# Substitutions in a minibinder against a Pseudomonadales thioesterase

The target was a thioesterase from Pseudomonadales.

Target sequence: MELGMTLEEITSEGLIVRLPYSDKIVGNPDTGVIHGGAITSLMDQSCGLAVAQAIAPDFDITPTIDLRIDYMKPAEPGKDVYAYVEAYRKTRSVVFARGVAYQTNREDPIAHCVANFMRMGLSKVPWKSNKKDEGAAQ

Starting binder sequence: MSKKEIVAILAAEMAVFQLKQFGFDDDEEVFDAVFNVLKRNGSLNFDDSADFGDFIIELSARGKSKDRYKITVRVRRKYQ

Backbone model:
């Protein structure tokens, strides 16, 4: 499912991501209420971006280990959803991220999220090859 | 690490995610395509795109202030 996310703000502390309201993420067409899965996807993707920021300039594949979301209230139909996310702890093998989903302000969130991401330890640029004739032989 | 490199990493991650929604799984060439767009644009204020096989990766960047950026990445199929 396409979510149409926009990275609204990049700062040294964290990121703000916008999930535009659209009929593609509506769960109940009668009320306009969005799928709970859209909020889950927003937070997983946003926290993953925060992890990518925290481990830069190292590049690594960081699959999600765990994602816990507390849904506090339903999103108002017809309004965008924002995520504020940050990486708050980085170890050798795991990066910890947290964030909130909100519509009006971050102090009145619709959901709270904590997530963990695995560091594979393979700090590689995936486009690089050690073959003489790049790309031709894989 | 430069602000341009961080923006490139984040934009590439967004493009990778969207390409996976179309069933594409190859991350390394996506990074190349996104980095090339950022290199050919002299600043973080542009609208541009990259051909990527059967896809177009549309990128938009706006530097708003000291360390505030707005990044939009949209992947769509190229129609033949």
């Amino acid at each position: 499912m396409e979510l149409g996310m926009t990275l609204e703000e990049i700062t040294s502390e964290g990121l703000i991501v916008r999930l535009p309201y659209s009929d593609k993420i509506v769960g109940n067409p009668d009320t306009g209420v969005i799928h709970g899965g859209a909020i889950t996807s927003l937070m997983d993707q946003s926290c993953g971006l925060a992890v990518a920021q925290a481990i830069a300039p190292d590049f690594d594949i960081t699959p999600t280990i765990d994602l816990r979301i507390d849904y506090m209230k339903p999103a108002e139909p017809g309004k965008d959803v924002y995520a504020y996310v940050e990486a708050y702890r980085k170890t050798r093998s795991v990066v910890f991220a947290r964030g909130v989903a909100y519509q009006t302000n971050r102090e009145d969130p619709i959901a709270h999220c904590v997530a963990n991401f695995m560091r594979m330890g393979l700090s590689k640029v995936p486009w690089k090859s050690n073959k003489k004739d790049e790309g031709a032989a894989q | 690490m430069s602000k341009k490199e961080i923006v490139a990493i984040l934009a590439a991650e967004m493009a990778v995610f969207q390409l996976k929604q179309f069933g594409f799984d190859d991350d390394e060439e996506v990074f190349d395509a996104v980095f090339n767009v950022l290199k050919r644009n002299g600043s973080l204020n542009f609208d541009d795109s990259a051909d990527f096989g059967d896809f177009i990766i549309e990128l938009s960047a706006r530097g708003k202030s000291k360390d505030r950026y707005k990044i939009t990445v949209r992947v769509r199929r190229k129609y033949q």

All structures and binding effects described here were computed, and none was measured.

## Trial 1: L10M and Q21G

Predicted binding after L10M and Q21G was far worse than that of the reference, the best design so far, which here was the starting binder. Binder L10, in the first helix, had nestled against target L7, I10, L49 and Q53, while binder Q21 had only grazed target M1. The variant could not be placed reliably on the target. Methionine may have fitted the hydrophobic patch poorly, or glycine may have destabilized the helix. Neither substitution was kept.

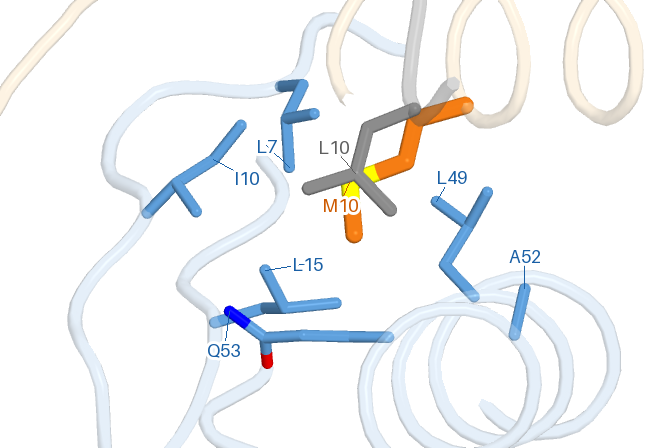
Binder L10M beside target L7, I10, L15, L49, A52 and Q53, with the old side chain gray, the new one orange and target residues blue. Here and below, any dashes link polar atoms that lie close in one sampled model; the text goes by what most predictions agree on, which may be fewer bonds.

## Trial 2: F31Y

With F31Y, the binder was predicted to hold the target about as tightly as the reference did. Binder F31, in the second helix, lay against target F59. Tyrosine preserved that aromatic contact and also reached target V125. Elsewhere, changes included a new salt bridge from binder E13 to target K124, but they brought no net gain. The reference retained F31.

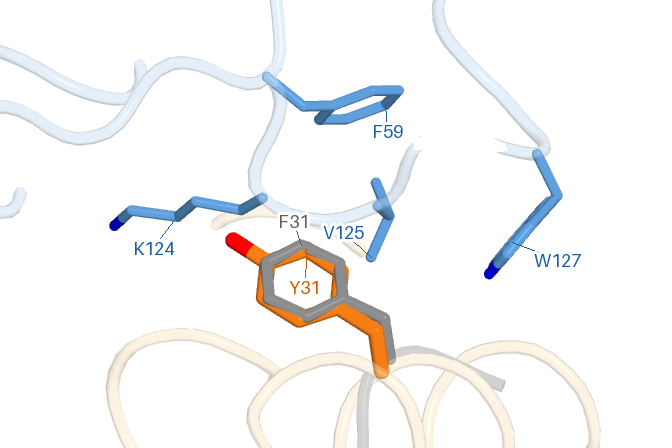
Binder F31Y with target F59, K124, V125 and W127.

## Trial 3: F35Y and K70R

With F35Y and K70R, computed binding came out stronger than for the reference. Binder position 35, in the second helix, made no lasting target contact with either ring. On the third strand, binder K70 had rested against target T6 and E8, whereas arginine formed a salt bridge with E8. Binder A12 and D27 also gained contact with target F59, and binder F31 with target W127, although binder R68 lost its salt bridge to target E9. The new charge pair may have helped, but neither substitution was tested alone. Both entered the reference.

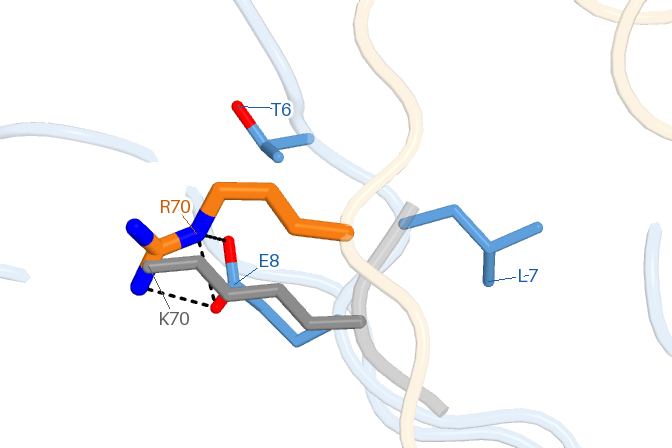
Binder K70R with target T6, L7 and E8.

## Trial 4: F17Q

F17Q was classed as affinity-enhancing in the prediction. Binder F17, in the first helix, had leaned on target Q45. Glutamine maintained that contact and added a hydrogen bond to the Q45 backbone, while binder V16 gained contact with target F59. An amide can satisfy a polar group that a phenyl ring merely covers, which probably explained the improvement. Q17 was carried forward.

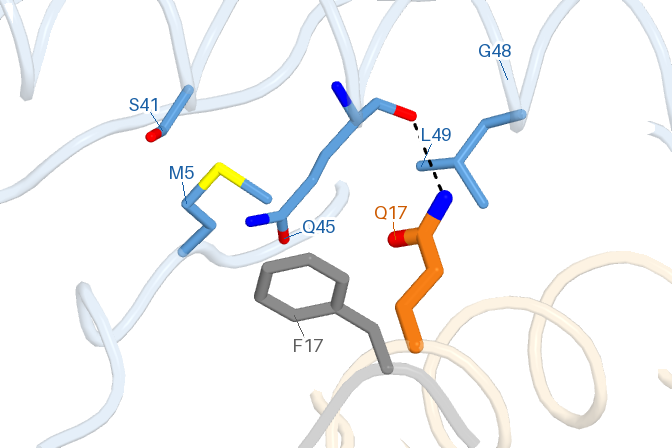
Binder F17Q with target M5, S41, Q45, G48 and L49.

## Trial 5: E13S

The predicted consequence of E13S was essentially preserved binding. Binder E13, in the first helix, lay across target L49 and A52, whereas the shorter serine only brushed those residues and target F59. Glutamate's contact apparently contributed little, perhaps because holding a charge beside nonpolar groups offset the benefit of covering them. E13 stayed.

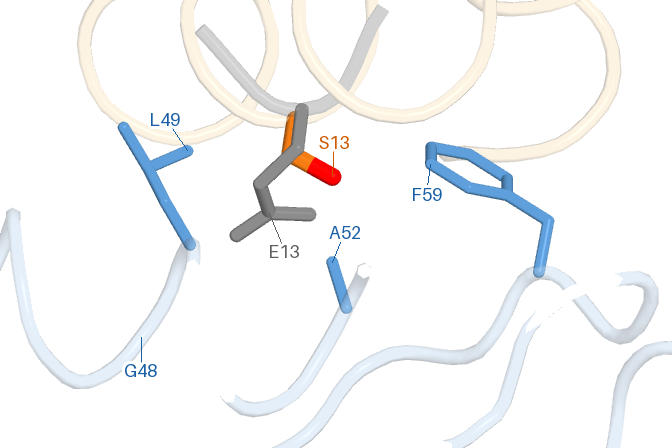
Binder E13S with target G48, L49, A52 and F59.

## Trial 6: L10Y and F31Y

Modelled binding after L10Y and F31Y fell far below that of the reference. Binder L10 had sat among target L7, I10, L15, A52 and Q53, and binder F31 against target F59, P126 and W127. The variant had no dependable bound arrangement. Since F31Y alone had been tolerated in an earlier background, suspicion fell mainly on L10Y, whose large, polar-tipped ring may not have fitted the aliphatic patch. Both were discarded.

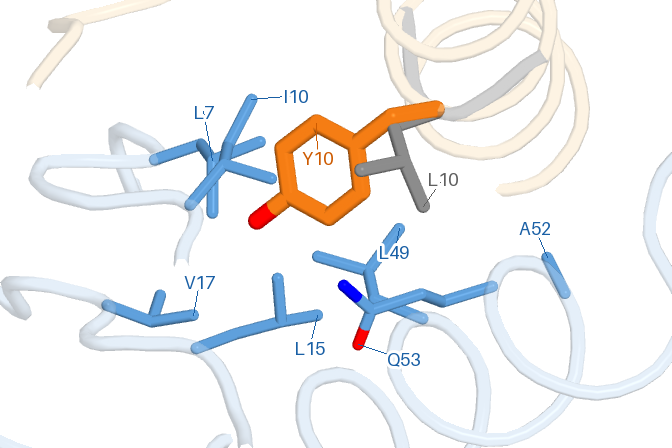
Binder L10Y, laid onto the earlier design's pose, with target L7, I10, L15, V17, L49, A52 and Q53.

## Trial 7: Y35A and R68P

With Y35A and R68P, the binder appeared in the model to bind about as tightly as before. Binder Y35 had by now settled against target W127, a contact that alanine lost. On the third strand, binder R68 had formed a salt bridge with target E9 and touched T11, while proline simply rested on E9. Binder T72 gained a hydrogen bond to target T6, and binder I9 left target W127. Either the lost contacts mattered little or the changes offset each other. The reference was unchanged.

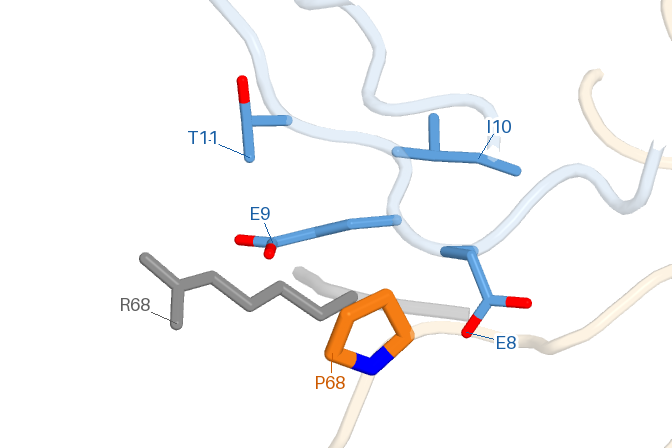
Binder R68P with target E8, E9, I10 and T11.

## Trial 8: I9F and Q21A

With I9F and Q21A, predicted binding came out far weaker than for the reference. In the first helix, binder I9 had contacted target A52, A56, P57 and W127, and phenylalanine exchanged A52 for F59. Alanine at binder position 21 gave up faint contacts with target M1, E2 and Q45. Binder I6 also lost target Q53, and binder D27 lost target I61. The bulkier ring may have displaced the helices, but Q21A could not be excluded as a cause. Neither was kept.

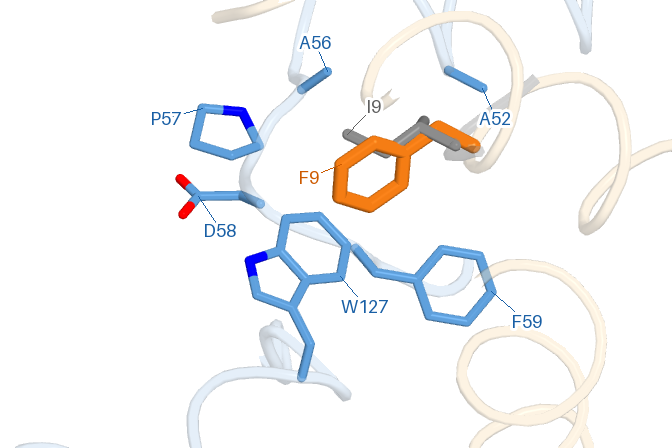
Binder I9F with target A52, A56, P57, D58, F59 and W127.

## Trial 9: D67N

The prediction placed D67N in the affinity-enhancing class. Binder D67, in the loop before the third strand, had hardly reached target I10 and T11. Asparagine lay against both, and its backbone hydrogen-bonded to that of I10, although binder M14 lost contact with target L7. Removing a negative charge near target E8 and E9 plausibly let the loop approach and extend the strand pairing. N67 joined the reference.

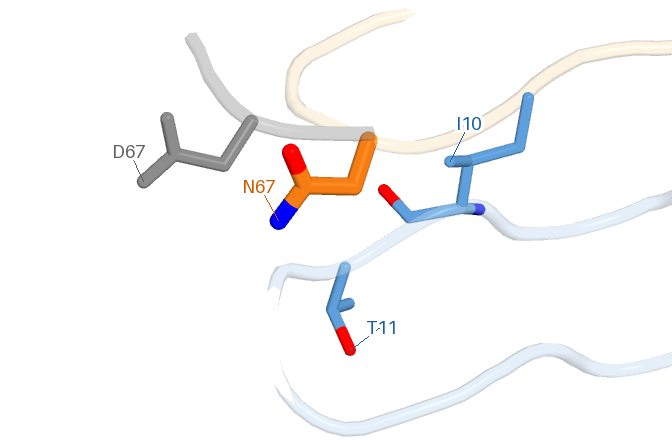
Binder D67N with target I10 and T11.

## Trial 10: M14I

M14I led to weakened binding in the model. Both methionine and isoleucine at this position in the binder's first helix contacted target L49, so the local contacts did not explain the decline. Binder N67, however, no longer rested on target I10. The less flexible, beta-branched isoleucine may have shifted how the binder sat. M14 was retained.

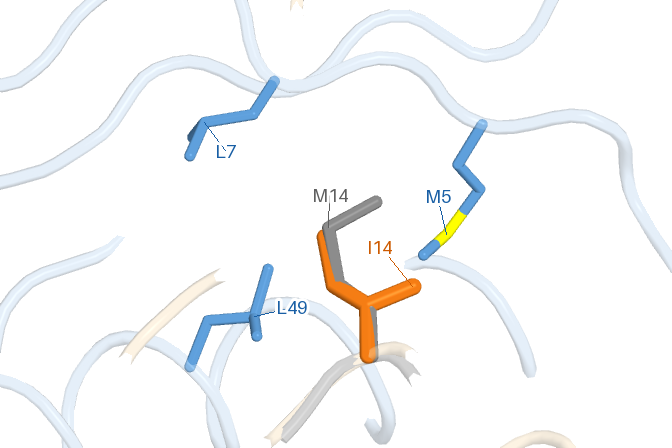
Binder M14I with target M5, L7 and L49.

## Trial 11: I71F

Binding after I71F was predicted to be worse than that of the reference. Binder I71, on the third strand, had both hydrogen-bonded to target L7 through the backbone and packed against it. Phenylalanine kept the hydrogen bond but lost the packing, and binder N67 lost its packing on target I10 and T11. The ring probably fitted poorly between the paired strands. I71 remained.

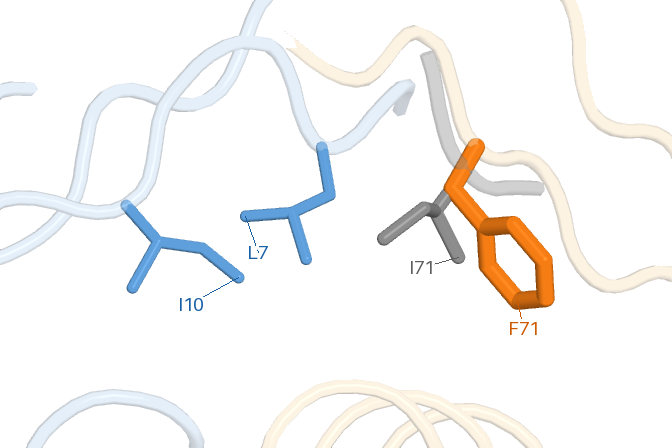
Binder I71F with target L7 and I10.

## Trial 12: Q18R and D32E

With Q18R and D32E, the binder was predicted to hold the target less tightly. Binder Q18, in the first helix, had no persistent target contact, whereas arginine hydrogen-bonded to target Q45. In the second helix, binder D32 had skimmed target P126, and glutamate lay against W127. Binder M14 regained target L7, but binder N67 lost its packing on target I10. The added contacts thus did not amount to a better interface, and both substitutions were dropped.

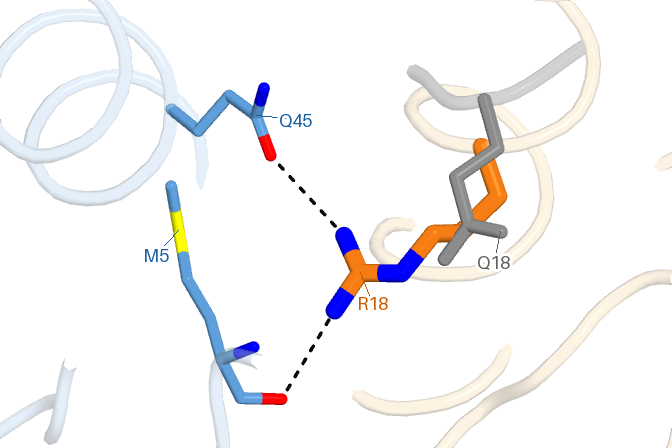
Binder Q18R with target M5 and Q45.

## Trial 13: Y69F

With Y69F, computed binding came out weaker than for the reference. On the binder's third strand, both residues made a backbone hydrogen bond with target E8 and lay against target I10. The losses were elsewhere: binder I9 left target W127, and binder N67 no longer packed on target I10 and T11. The hydroxyl may have helped position the binder, though the contacts did not show how. Y69 stayed.

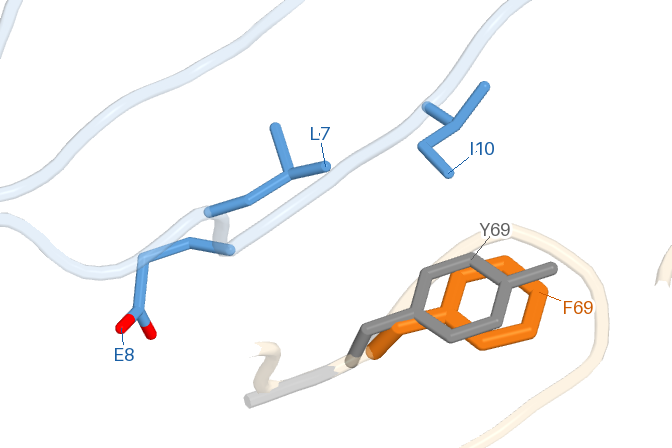
Binder Y69F with target L7, E8 and I10.

## Trial 14: D32E

On its own, D32E was predicted to be affinity-neutral. Aspartate and glutamate at this binder position each made only glancing contact with target P126, so the longer side chain added little. This pointed to Q18R, alone or in combination, as the source of the decline in trial 12. The reference kept D32.

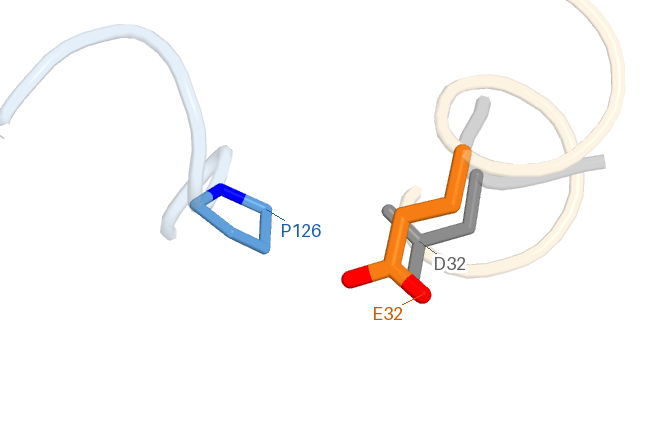
Binder D32E with target P126.

## Trial 15: Y35R

Y35R left predicted binding about where it had been. Binder Y35 had rested on target W127, while arginine only brushed W127 and N130. Together with the alanine variant in trial 7, this suggested that an aromatic ring here was dispensable. Y35 nevertheless remained, since arginine offered no gain.

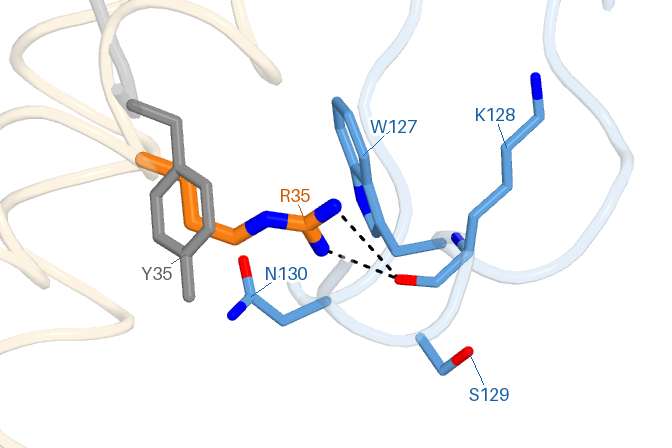
Binder Y35R with target W127, K128, S129 and N130.

## Trial 16: R68K

Modelled binding after R68K was on par with that of the reference. In the current reference, binder R68 made only slight contact with target E8 and E9, and lysine formed a salt bridge with E9. Exposed charge pairs compete with water and often add little, which also fitted the tolerance of proline in trial 7. R68 was retained.

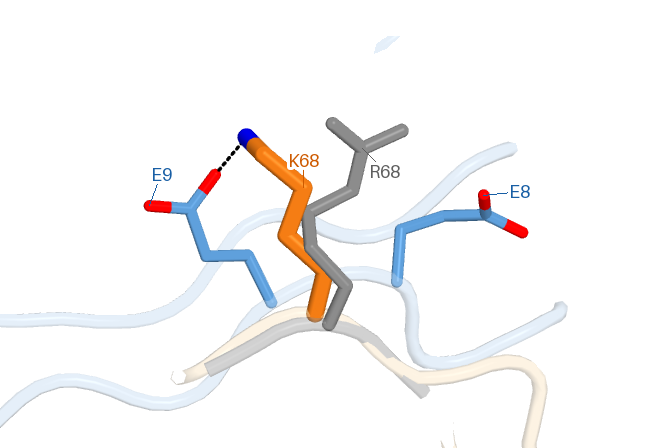
Binder R68K with target E8 and E9.

## The final design

The best design came from trial 9 and carried F17Q, F35Y, D67N and K70R. Its predicted binding was far better than that of the starting binder, and its interface was modelled with confidence.

Final binder sequence: MSKKEIVAILAAEMAVQQLKQFGFDDDEEVFDAVYNVLKRNGSLNFDDSADFGDFIIELSARGKSKNRYRITVRVRRKYQ

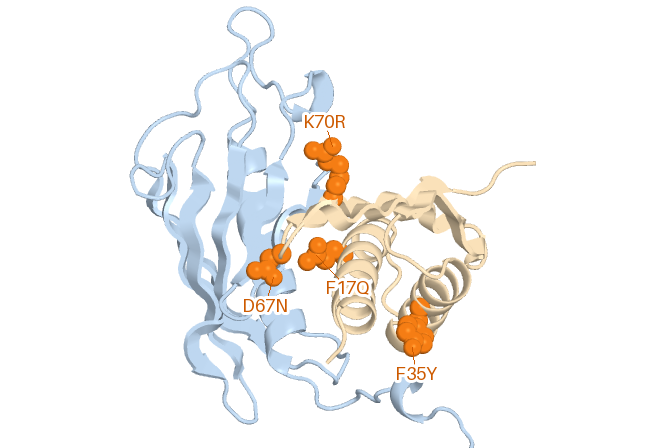
The final complex, with the target pale blue, the binder pale orange and side chains that differ from the start as orange spheres.

## What the target wants from a binder

The predictions favored a binder that covered the target's hydrophobic surface with its helices and paired a strand with the target's backbone. In the first helix, binder I9 met target A52, A56, P57 and W127, L10 met target L7, I10, L15, L49 and Q53, and M14 met target L49. Moderate aliphatic side chains appeared to suit positions 9 and 10, and methionine was preferred to isoleucine at 14. Binder position 17 favored glutamine, which could hydrogen-bond to the backbone of target Q45. In the second helix, the ring of binder F31 covered target F59, P126 and W127.

Along the strand, binder N67, Y69 and I71 made backbone hydrogen bonds with target I10, E8 and L7, respectively. The predictions favored neutral asparagine over aspartate at 67, and tyrosine at 69 and isoleucine at 71 over phenylalanine. Binder positions 13, 32, 35 and 68 were more tolerant. Binder R70 arrived in an improved variant, but its salt bridge to target E8 was absent from the final model.

The predictions argued against larger rings at binder positions 9 and 10, methionine at 10, small residues at 21 and arginine at 18, although each was tested only alongside another substitution. They also disfavored changes that loosened binder N67 from target I10, a loss shared by every variant predicted to be weaker than the final design in trials 10 to 13.